Student: The target is a DUF2787 domain-containing protein from Vibrio: MKMIFTTEKLLLPVTTDLQGKLEQIANQHDLPTASTRALTYNFRDASYSAEDGGWHPVEIRIEQHQERWHFSYITDFSYVGYPYPELVKEVDFDFANGEAAFLYMPPQPISDTNVIDFYQMWELNFMTYLHMDVYDEITITID

The starting nanobody, numbered sequentially, is: DVQLVESGGGLVQPGGSLRLSCAASESIFSNNFMAWYRQGPGEQRELVAVISNRGNTWYADSVKGRFTISRDNAKNMVYLLMSNLRPEDTAVYYCNRLMGGPWGQGTQVTVSS

Backbone model:
């Protein structure tokens, strides 16, 4: 399937490389089709644990409006807590509400320059991990 | 065997300087973005600085202009040069690859008169 991403209302500089990778993955998953309104990508290292480490899970949600795809959120998770670690949102880029949240901190405007600069480092790092094939479980939820 | 060893912490007066070091295994270090985090008393771990595999850097607002992250790819080492230290910089400092684990023991930095 060909996916056309909107450039309007995009508060973070999401690269065409990431957009193209999401399209590639969607095509590899042989998605049921025509009326798809939203895709939620979940990237996992199945061996990631609080004890042994590994790569943090990532979840990306995109939604289709008027035949154009829009980012809803990009979220990075980590295990926190002792003695009973739980998987929680560590970094959340919320495009729908224009907010970014870092673990245990109040939300910040996504338009904050330092948030934008961090996003660019985060995305480049995520794309590097995708290239390295560190995520051995990639799933897509359709709704 | 995955290992991260932070060192160089200590007690320092406000306005002082410290240089932290991180020895990382090749599996954690090679081609990865590396970062320093810190966790203050009763606080959660926060990201302080990032350095890409090509040497580009990012800093949290709280340390920008005072801290410098660097790396030595030949030695699998990451460094954090901390200048003009303040009491609020008191924390255990950890290094790691960006958005990954596991964690080392960290190194304690205490800024007190």
């Amino acid at each position: 399937m060909k996916m056309i991403f909107t450039t309007e209302k995009l508060l973070l500089p999401v690269t065409t490389d990431l957009q193209g990778k999401l399209e590639q993955i969607a095509n590899q998953h042989d998605l049921p089709t025509a009326s798809t309104r939203a895709l939620t990508y979940n990237f996992r290292d199945a061996s990631y644990s609080a004890e042994d480490g590994g790569w943090h899970p990532v979840e990306i949600r995109i939604e289709q409006h008027q035949e154009r795809w829009h980012f809803s959120y990009i979220t990075d998770f980590s295990y926190v807590g002792y003695p009973y670690p739980e998987l929680v949102k560590e970094v959340d880029f919320d495009f729908a509400n224009g907010e970014a949240a870092f673990l245990y901190m109040p939300p910040q405007p996504i338009s904050d320059t330092n948030v934008i600069d961090f996003y660019q480092m985060w995305e480049l790092n995520f794309m590097t991990y995708l290239h390295m094939d560190v995520y051995d479980e990639i799933t897509i939820t359709i709704d | 065997d995955v290992q991260l060893v932070e060192s160089g912490g200590g007690l320092v007066q406000p306005g002082g300087s410290l240089r932290l070091s991180c020895a990382a295994s090749e599996s954690i270090f090679s081609n990865n973005f590396m970062a320093w985090y810190r966790q203050g008393p009763g606080e959660q771990r926060e990201l302080v600085a990032v350095i890409s595999n090509r040497g580009n850097t990012w800093y949290a607002d709280s340390v920008k202009g005072r801290f410098t992250i660097s790396r030595d790819n030949a030695k699998n080492m990451v460094y954090l040069l901390m200048s003009n230290l303040r009491p609020e910089d008191t924390a255990v400092y950890y290094c790691n690859r960006l958005m990954g684990g596991p964690w080392g023991q960290g190194t304690q930095v205490t800024v007190s008169s």

Tutor: All structures and mutation effects here are inferred from computer predictions, not measured.

Student: The first trial is Y59E, in the binder's CDR2. What happens?

Tutor: Y59 hydrogen-bonds through its backbone to target N114. The mutation is predicted to be damaging. E59 only grazes N114, and binder M99 loses contact with target H56. Since the lost bond came from the backbone, the tyrosine may help by positioning that segment.

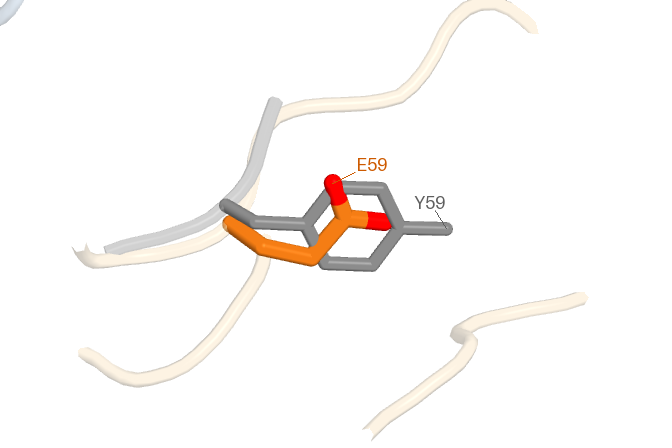
Y59E, with no target residue near enough to draw; close-ups show old side chains in gray, new ones in orange and target residues in blue. Dashes in these pictures mark polar contacts in a single prediction; the text goes by what most predictions agree on, which may be fewer bonds.

Student: What about F33A in CDR1 with L98P in CDR3?

Tutor: F33 rests against M121, L124 and N125 on a target helix, while L98 touches N125 and makes backbone hydrogen bonds to target N125 and Y129. Computed binding goes down sharply, with no reliable pose. Alanine removes the ring and proline constrains the backbone, so either could be responsible.

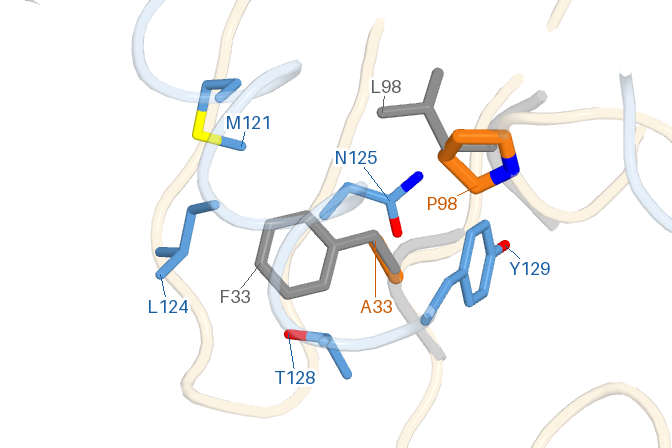
F33A and L98P laid onto the parent's pose, near target M121, L124, N125, T128 and Y129.

Student: And F33H with G100T and P102R?

Tutor: F33 covers that helix. In CDR3, G100 brushes target G54 and H56, and P102 lies against target G53. The modelled interaction gets much weaker, and the binder's placement becomes uncertain. Histidine may be too polar for the methionine and leucine beneath it, but the loop mutations could matter as much.

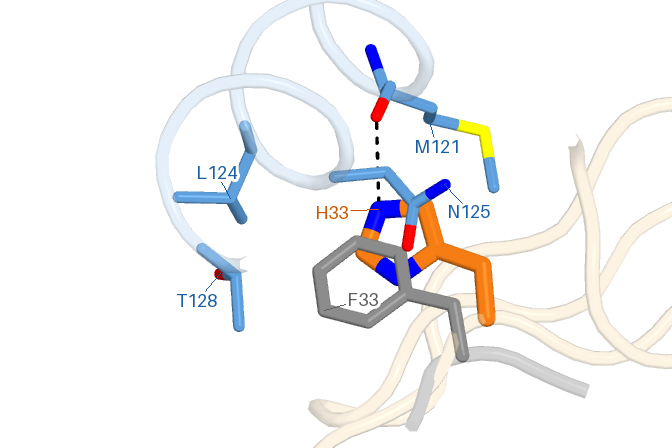
F33H beside target M121, L124, N125 and T128.

Student: What does P102F do alone?

Tutor: It replaces the proline touching target G53, and is expected to reduce affinity greatly. No trustworthy pose emerges. Perhaps proline's compact, rigid ring shapes the end of CDR3 in a way phenylalanine cannot.

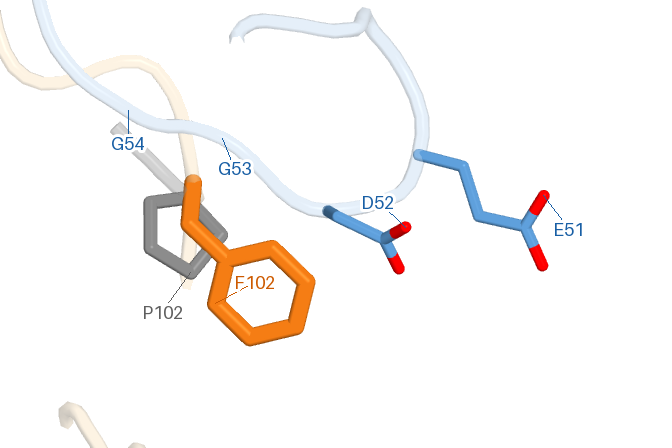
P102F laid onto the parent's pose, near target E51, D52, G53 and G54.

Student: How about L98F?

Tutor: L98 contacts target N125, with backbone bonds to N125 and Y129. Here computed binding goes up, and this design becomes the parent, the base for further mutations. F98 keeps the Y129 bond and reaches across target F118, M121 and N125. Binder M99 gains target E90 but loses its backbone bond to H56. The larger ring probably fills hydrophobic space that leucine leaves open.

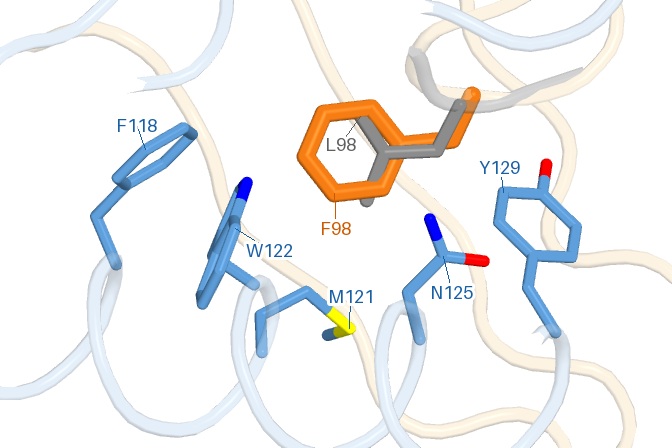
L98F among target F118, M121, W122, N125 and Y129.

Student: What if R97V and F98S come together?

Tutor: R97 leans on target W55, and F98 has the helix contacts just described. The pair is predicted to be severely damaging, leaving no dependable pose. Small, polar serine would give up the ring's hydrophobic contact, although valine's share is unknown.

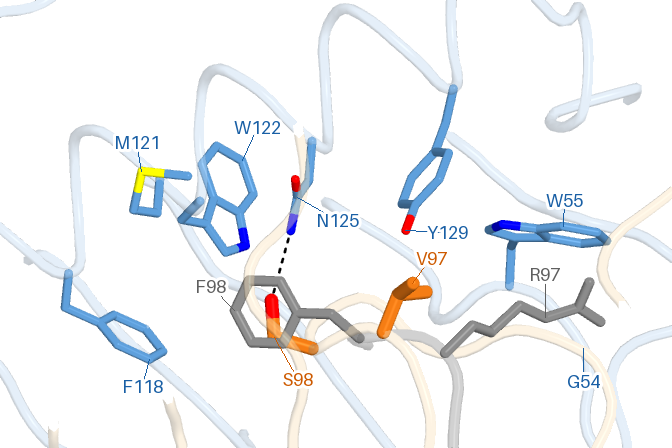
F98S and R97V near target G54, W55, F118, M121, W122, N125 and Y129.

Student: And W58F in CDR2 with G100D?

Tutor: W58 lies over target N114, D117 and F118, hydrogen-bonding to N114's side chain and backbone. G100 just reaches target G54 and H56. Computed binding falls steeply, and the complex has no settled arrangement. Phenylalanine lacks a hydrogen-bonding group, and aspartate brings charge near an acidic target loop; either might contribute.

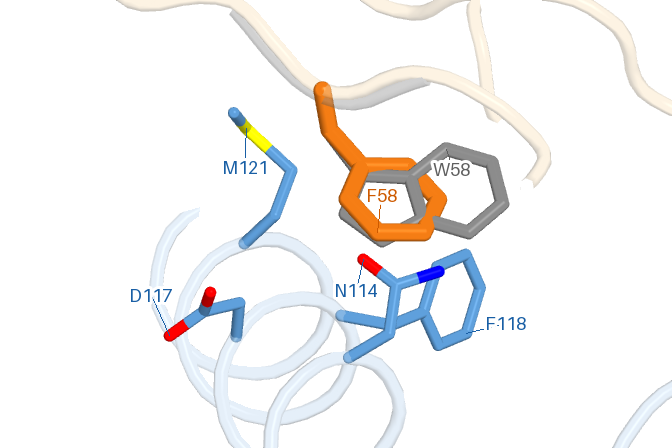
W58F laid onto the parent's pose, near target N114, D117, F118 and M121.

Student: How do F33T and P102L fare?

Tutor: F33 spans target M121, L124 and N125, while P102 now only skims D52 and G53. The modelled interaction becomes far weaker. T33 keeps M121 and hydrogen-bonds to N125, but misses L124. L102 meets target D52, and binder M99 loses H56. The new bond apparently cannot offset losing the ring, the proline or both.

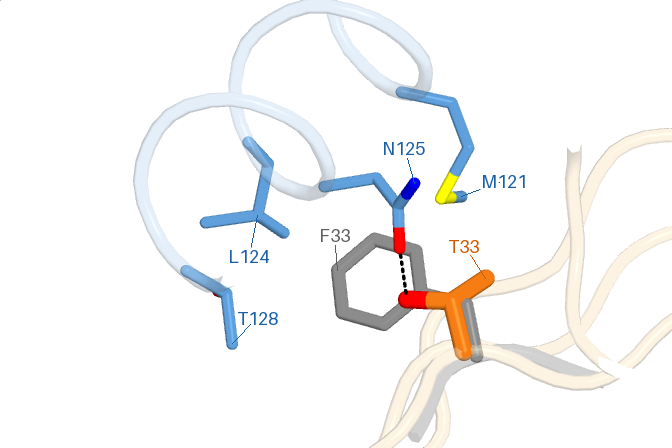
F33T beside target M121, L124, N125 and T128.

Student: What about F33K with G101Q?

Tutor: F33 sits on the helix, and G101 in CDR3 shares a backbone hydrogen bond with target G54. These mutations are expected to reduce affinity drastically, and no convincing pose remains. Lysine's charge seems ill suited to the hydrophobic patch, though glutamine's effect cannot be separated.

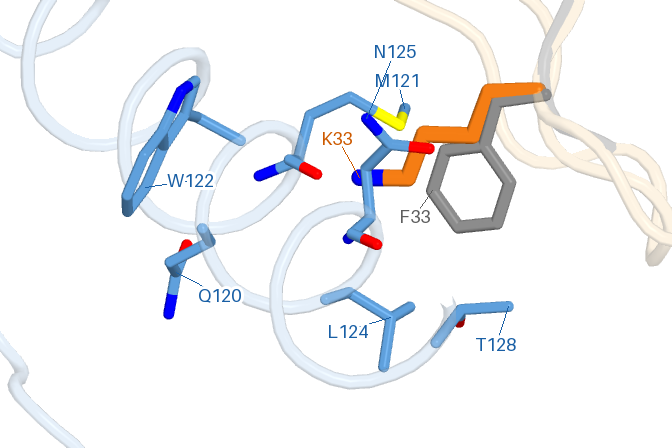
F33K laid onto the parent's pose, near target Q120, M121, W122, L124, N125 and T128.

Student: And G100L with P102Q?

Tutor: Both old residues make only glancing contact, G100 with target G54 and H56, P102 with D52 and G53. Computed binding goes down. L100 settles against target G54 and W55, and Q102 against D52. Binder M99 regains its backbone bond to H56 but stops nestling against H56 and E90. That shift, or losing the proline, may outweigh the added contacts.

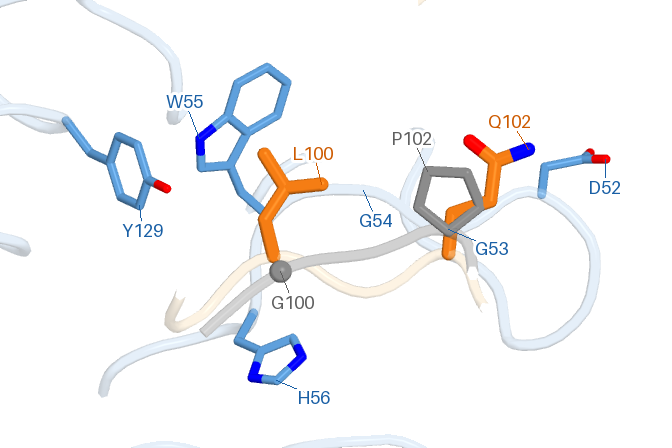
G100L and P102Q near target D52, G53, G54, W55, H56 and Y129.

Student: What do N56S and G101D do?

Tutor: Binder N56, in CDR2, hardly reaches target M121, and G101 has its backbone bond to target G54. The pair is predicted to be advantageous and is carried into the parent. S56 stays marginal, but D101 hydrogen-bonds to target Y48, H56 and the G54 backbone. Binder R97 also bonds to that backbone, while M99 loses contact with H56. Aspartate suits the tyrosine and histidine donors, making it the likelier contributor, though it is not tested alone.

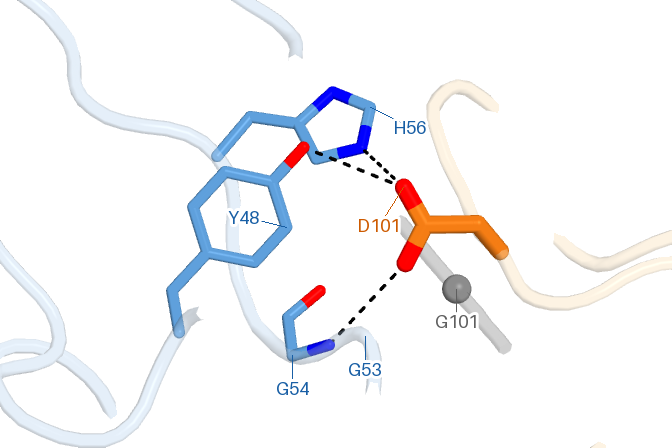
G101D near target Y48, G53, G54 and H56.

Student: What about R54G, W58Y and G100Y?

Tutor: Binder R54, in CDR2, has no lasting target contact. W58 bonds to target N114 and covers D117 and F118, while G100 grazes H56. The modelled interaction gets stronger, making this the parent. The new glycine stays free, Y58 lies across target D117, F118 and M121, and Y100 rests on target G54 and W55. Binder F33 gains T128, and M99 and D101 bond backbone to backbone with target H56 and G54.

The binder's 58, 59 and 61 lose their N114 bonds, but its D61 also escapes the like charge of target D112. A better seated CDR3 may explain the gain, though no single mutation can claim it.

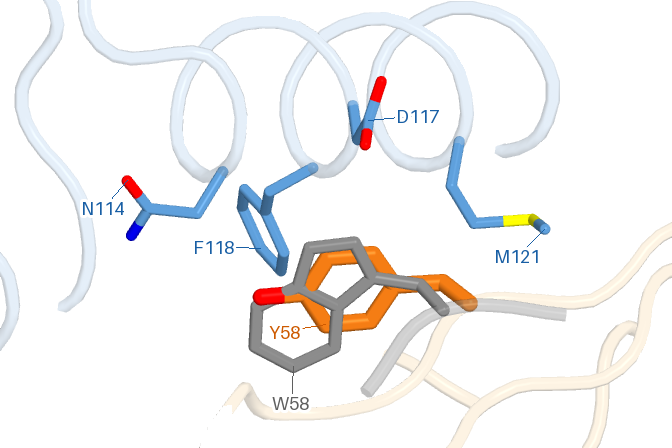
W58Y beside target N114, D117, F118 and M121.

Student: How about N31H, Y58F and Y100L?

Tutor: N31, in CDR1, lightly touches target T128 and M132. Y58 covers D117, F118 and M121, and Y100 meets target G54 and W55. Computed binding drops a long way. Yet the new residues keep those partners, F58 adds N114, and the only loss is binder F33's contact with T128. The contacts do not explain so large a fall.

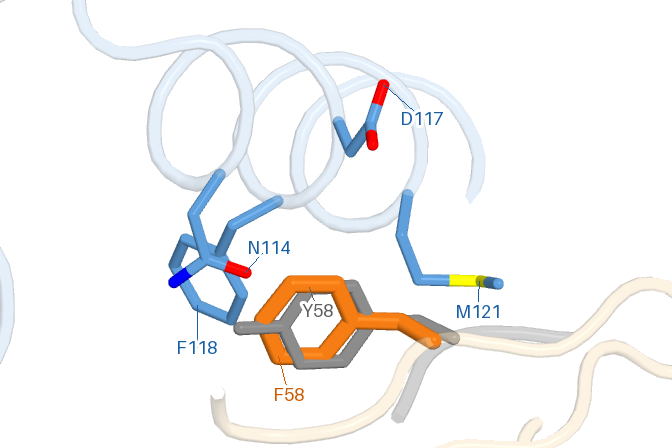
Y58F beside target N114, D117, F118 and M121.

Student: And F98T with Y100L?

Tutor: F98 lies against target F118, M121 and N125 with a backbone bond to Y129, and Y100 against target G54 and W55. The combination is predicted to be highly damaging, with no credible pose. Both CDR3 rings go at once, probably leaving too little surface to hold the loop in place.

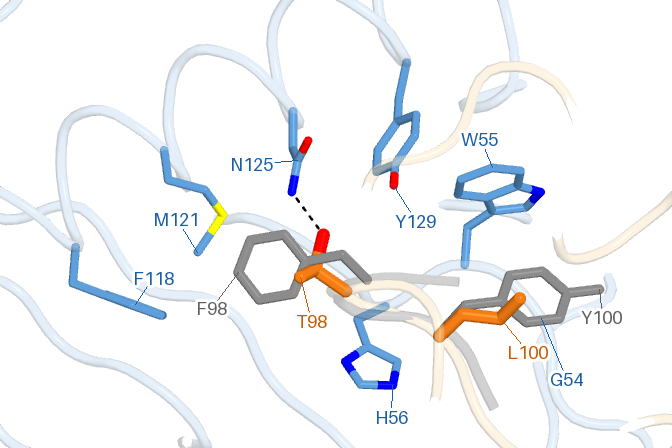
F98T and Y100L near target G54, W55, H56, F118, M121, N125 and Y129.

Student: What does F33L do by itself?

Tutor: F33 now touches target M121, L124, N125 and T128. Leucine is expected to reduce affinity substantially. It keeps all but T128; binder F98 gains a backbone bond to N125, and M99 loses E90. This isolated change suggests that hydrophobicity is not enough, and that phenylalanine's broad, flat shape matters.

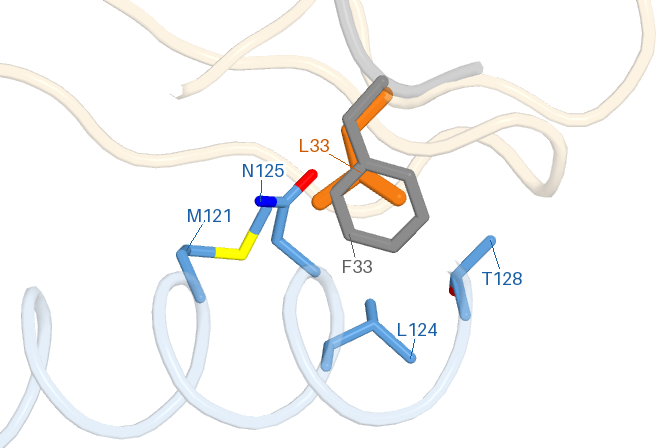
F33L beside target M121, L124, N125 and T128.

Student: And Y100I?

Tutor: Y100 rests on target G54 and W55. With isoleucine the modelled interaction gets weaker. I100 keeps W55 but trades G54 for target Y129. Binder D61 picks up N114, while M99 loses D76 and its backbone bond to H56. Tyrosine may therefore help align the neighboring backbone.

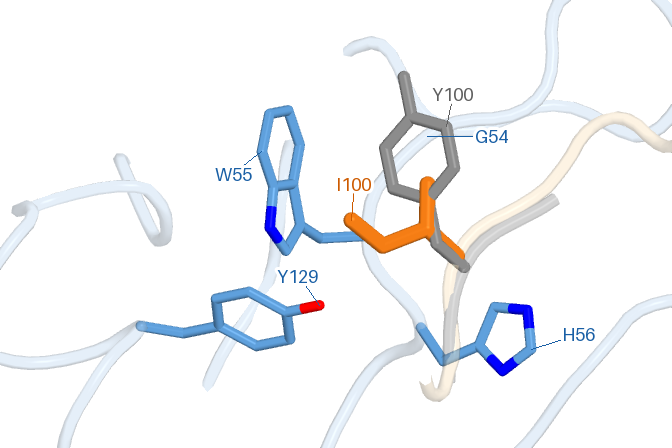
Y100I near target G54, W55, H56 and Y129.

Student: What about Y58H, R97Q and P102A?

Tutor: Y58 covers target D117, F118 and M121. R97 now only brushes target W55 and Y129, as P102 does D52 and G53. Computed binding goes down. H58 keeps the same partners, Q97 hydrogen-bonds to Y129, and A102 has no persistent contact. Binder F33 loses T128 and M99 loses E90, suggesting a looser fit that cannot be pinned on one mutation.

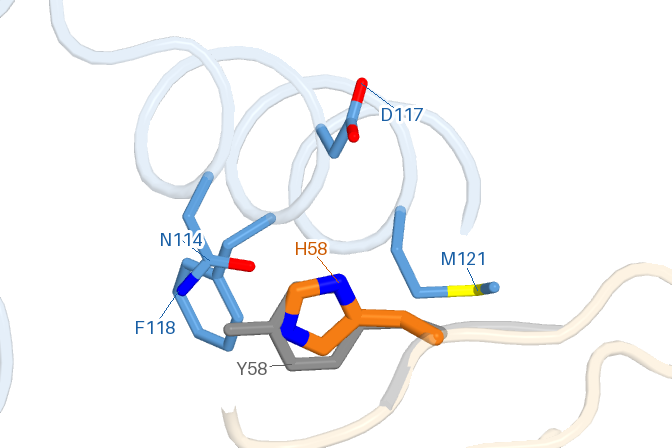
Y58H beside target N114, D117, F118 and M121.

Student: Which design is best overall?

Tutor: The one carrying R54G, N56S, W58Y, L98F, G100Y and G101D. Its modelled interaction is much stronger than the starting design's, and its interface is predicted confidently: DVQLVESGGGLVQPGGSLRLSCAASESIFSNNFMAWYRQGPGEQRELVAVISNGGSTYYADSVKGRFTISRDNAKNMVYLLMSNLRPEDTAVYYCNRFMYDPWGQGTQVTVSS

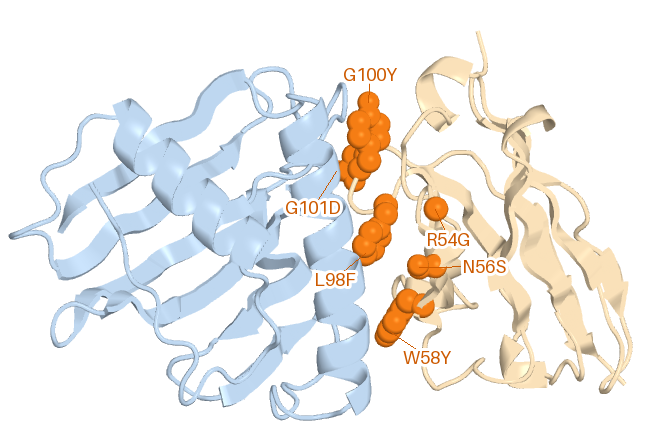
The final complex, with the target pale blue, the binder pale orange and side chains that differ from the start as orange spheres.

Student: So what does this target want from a binder?

Tutor: The predictions favor aromatic cover for the target's helical surface from D117 to T128. Phenylalanines at binder 33 and 98 have the clearest support, joined by Y58, with L47 and V50 touching target F118 and M121. Binder Q44 adds contact with target Y104.

They also favor a CDR3 fitted to the target loop around G54 to H56. Binder M99 pairs with H56's backbone and touches D76 and E90, Y100 lays a ring on G54 and W55, and D101 offers hydrogen-bond acceptors to Y48 and H56.

Avoid replacing the binder's rings at 33, 98 and 100 with smaller or aliphatic side chains, or putting glutamate at 59. Keep P102 too: every variant replacing it has lower computed binding, though only P102F tests that position alone.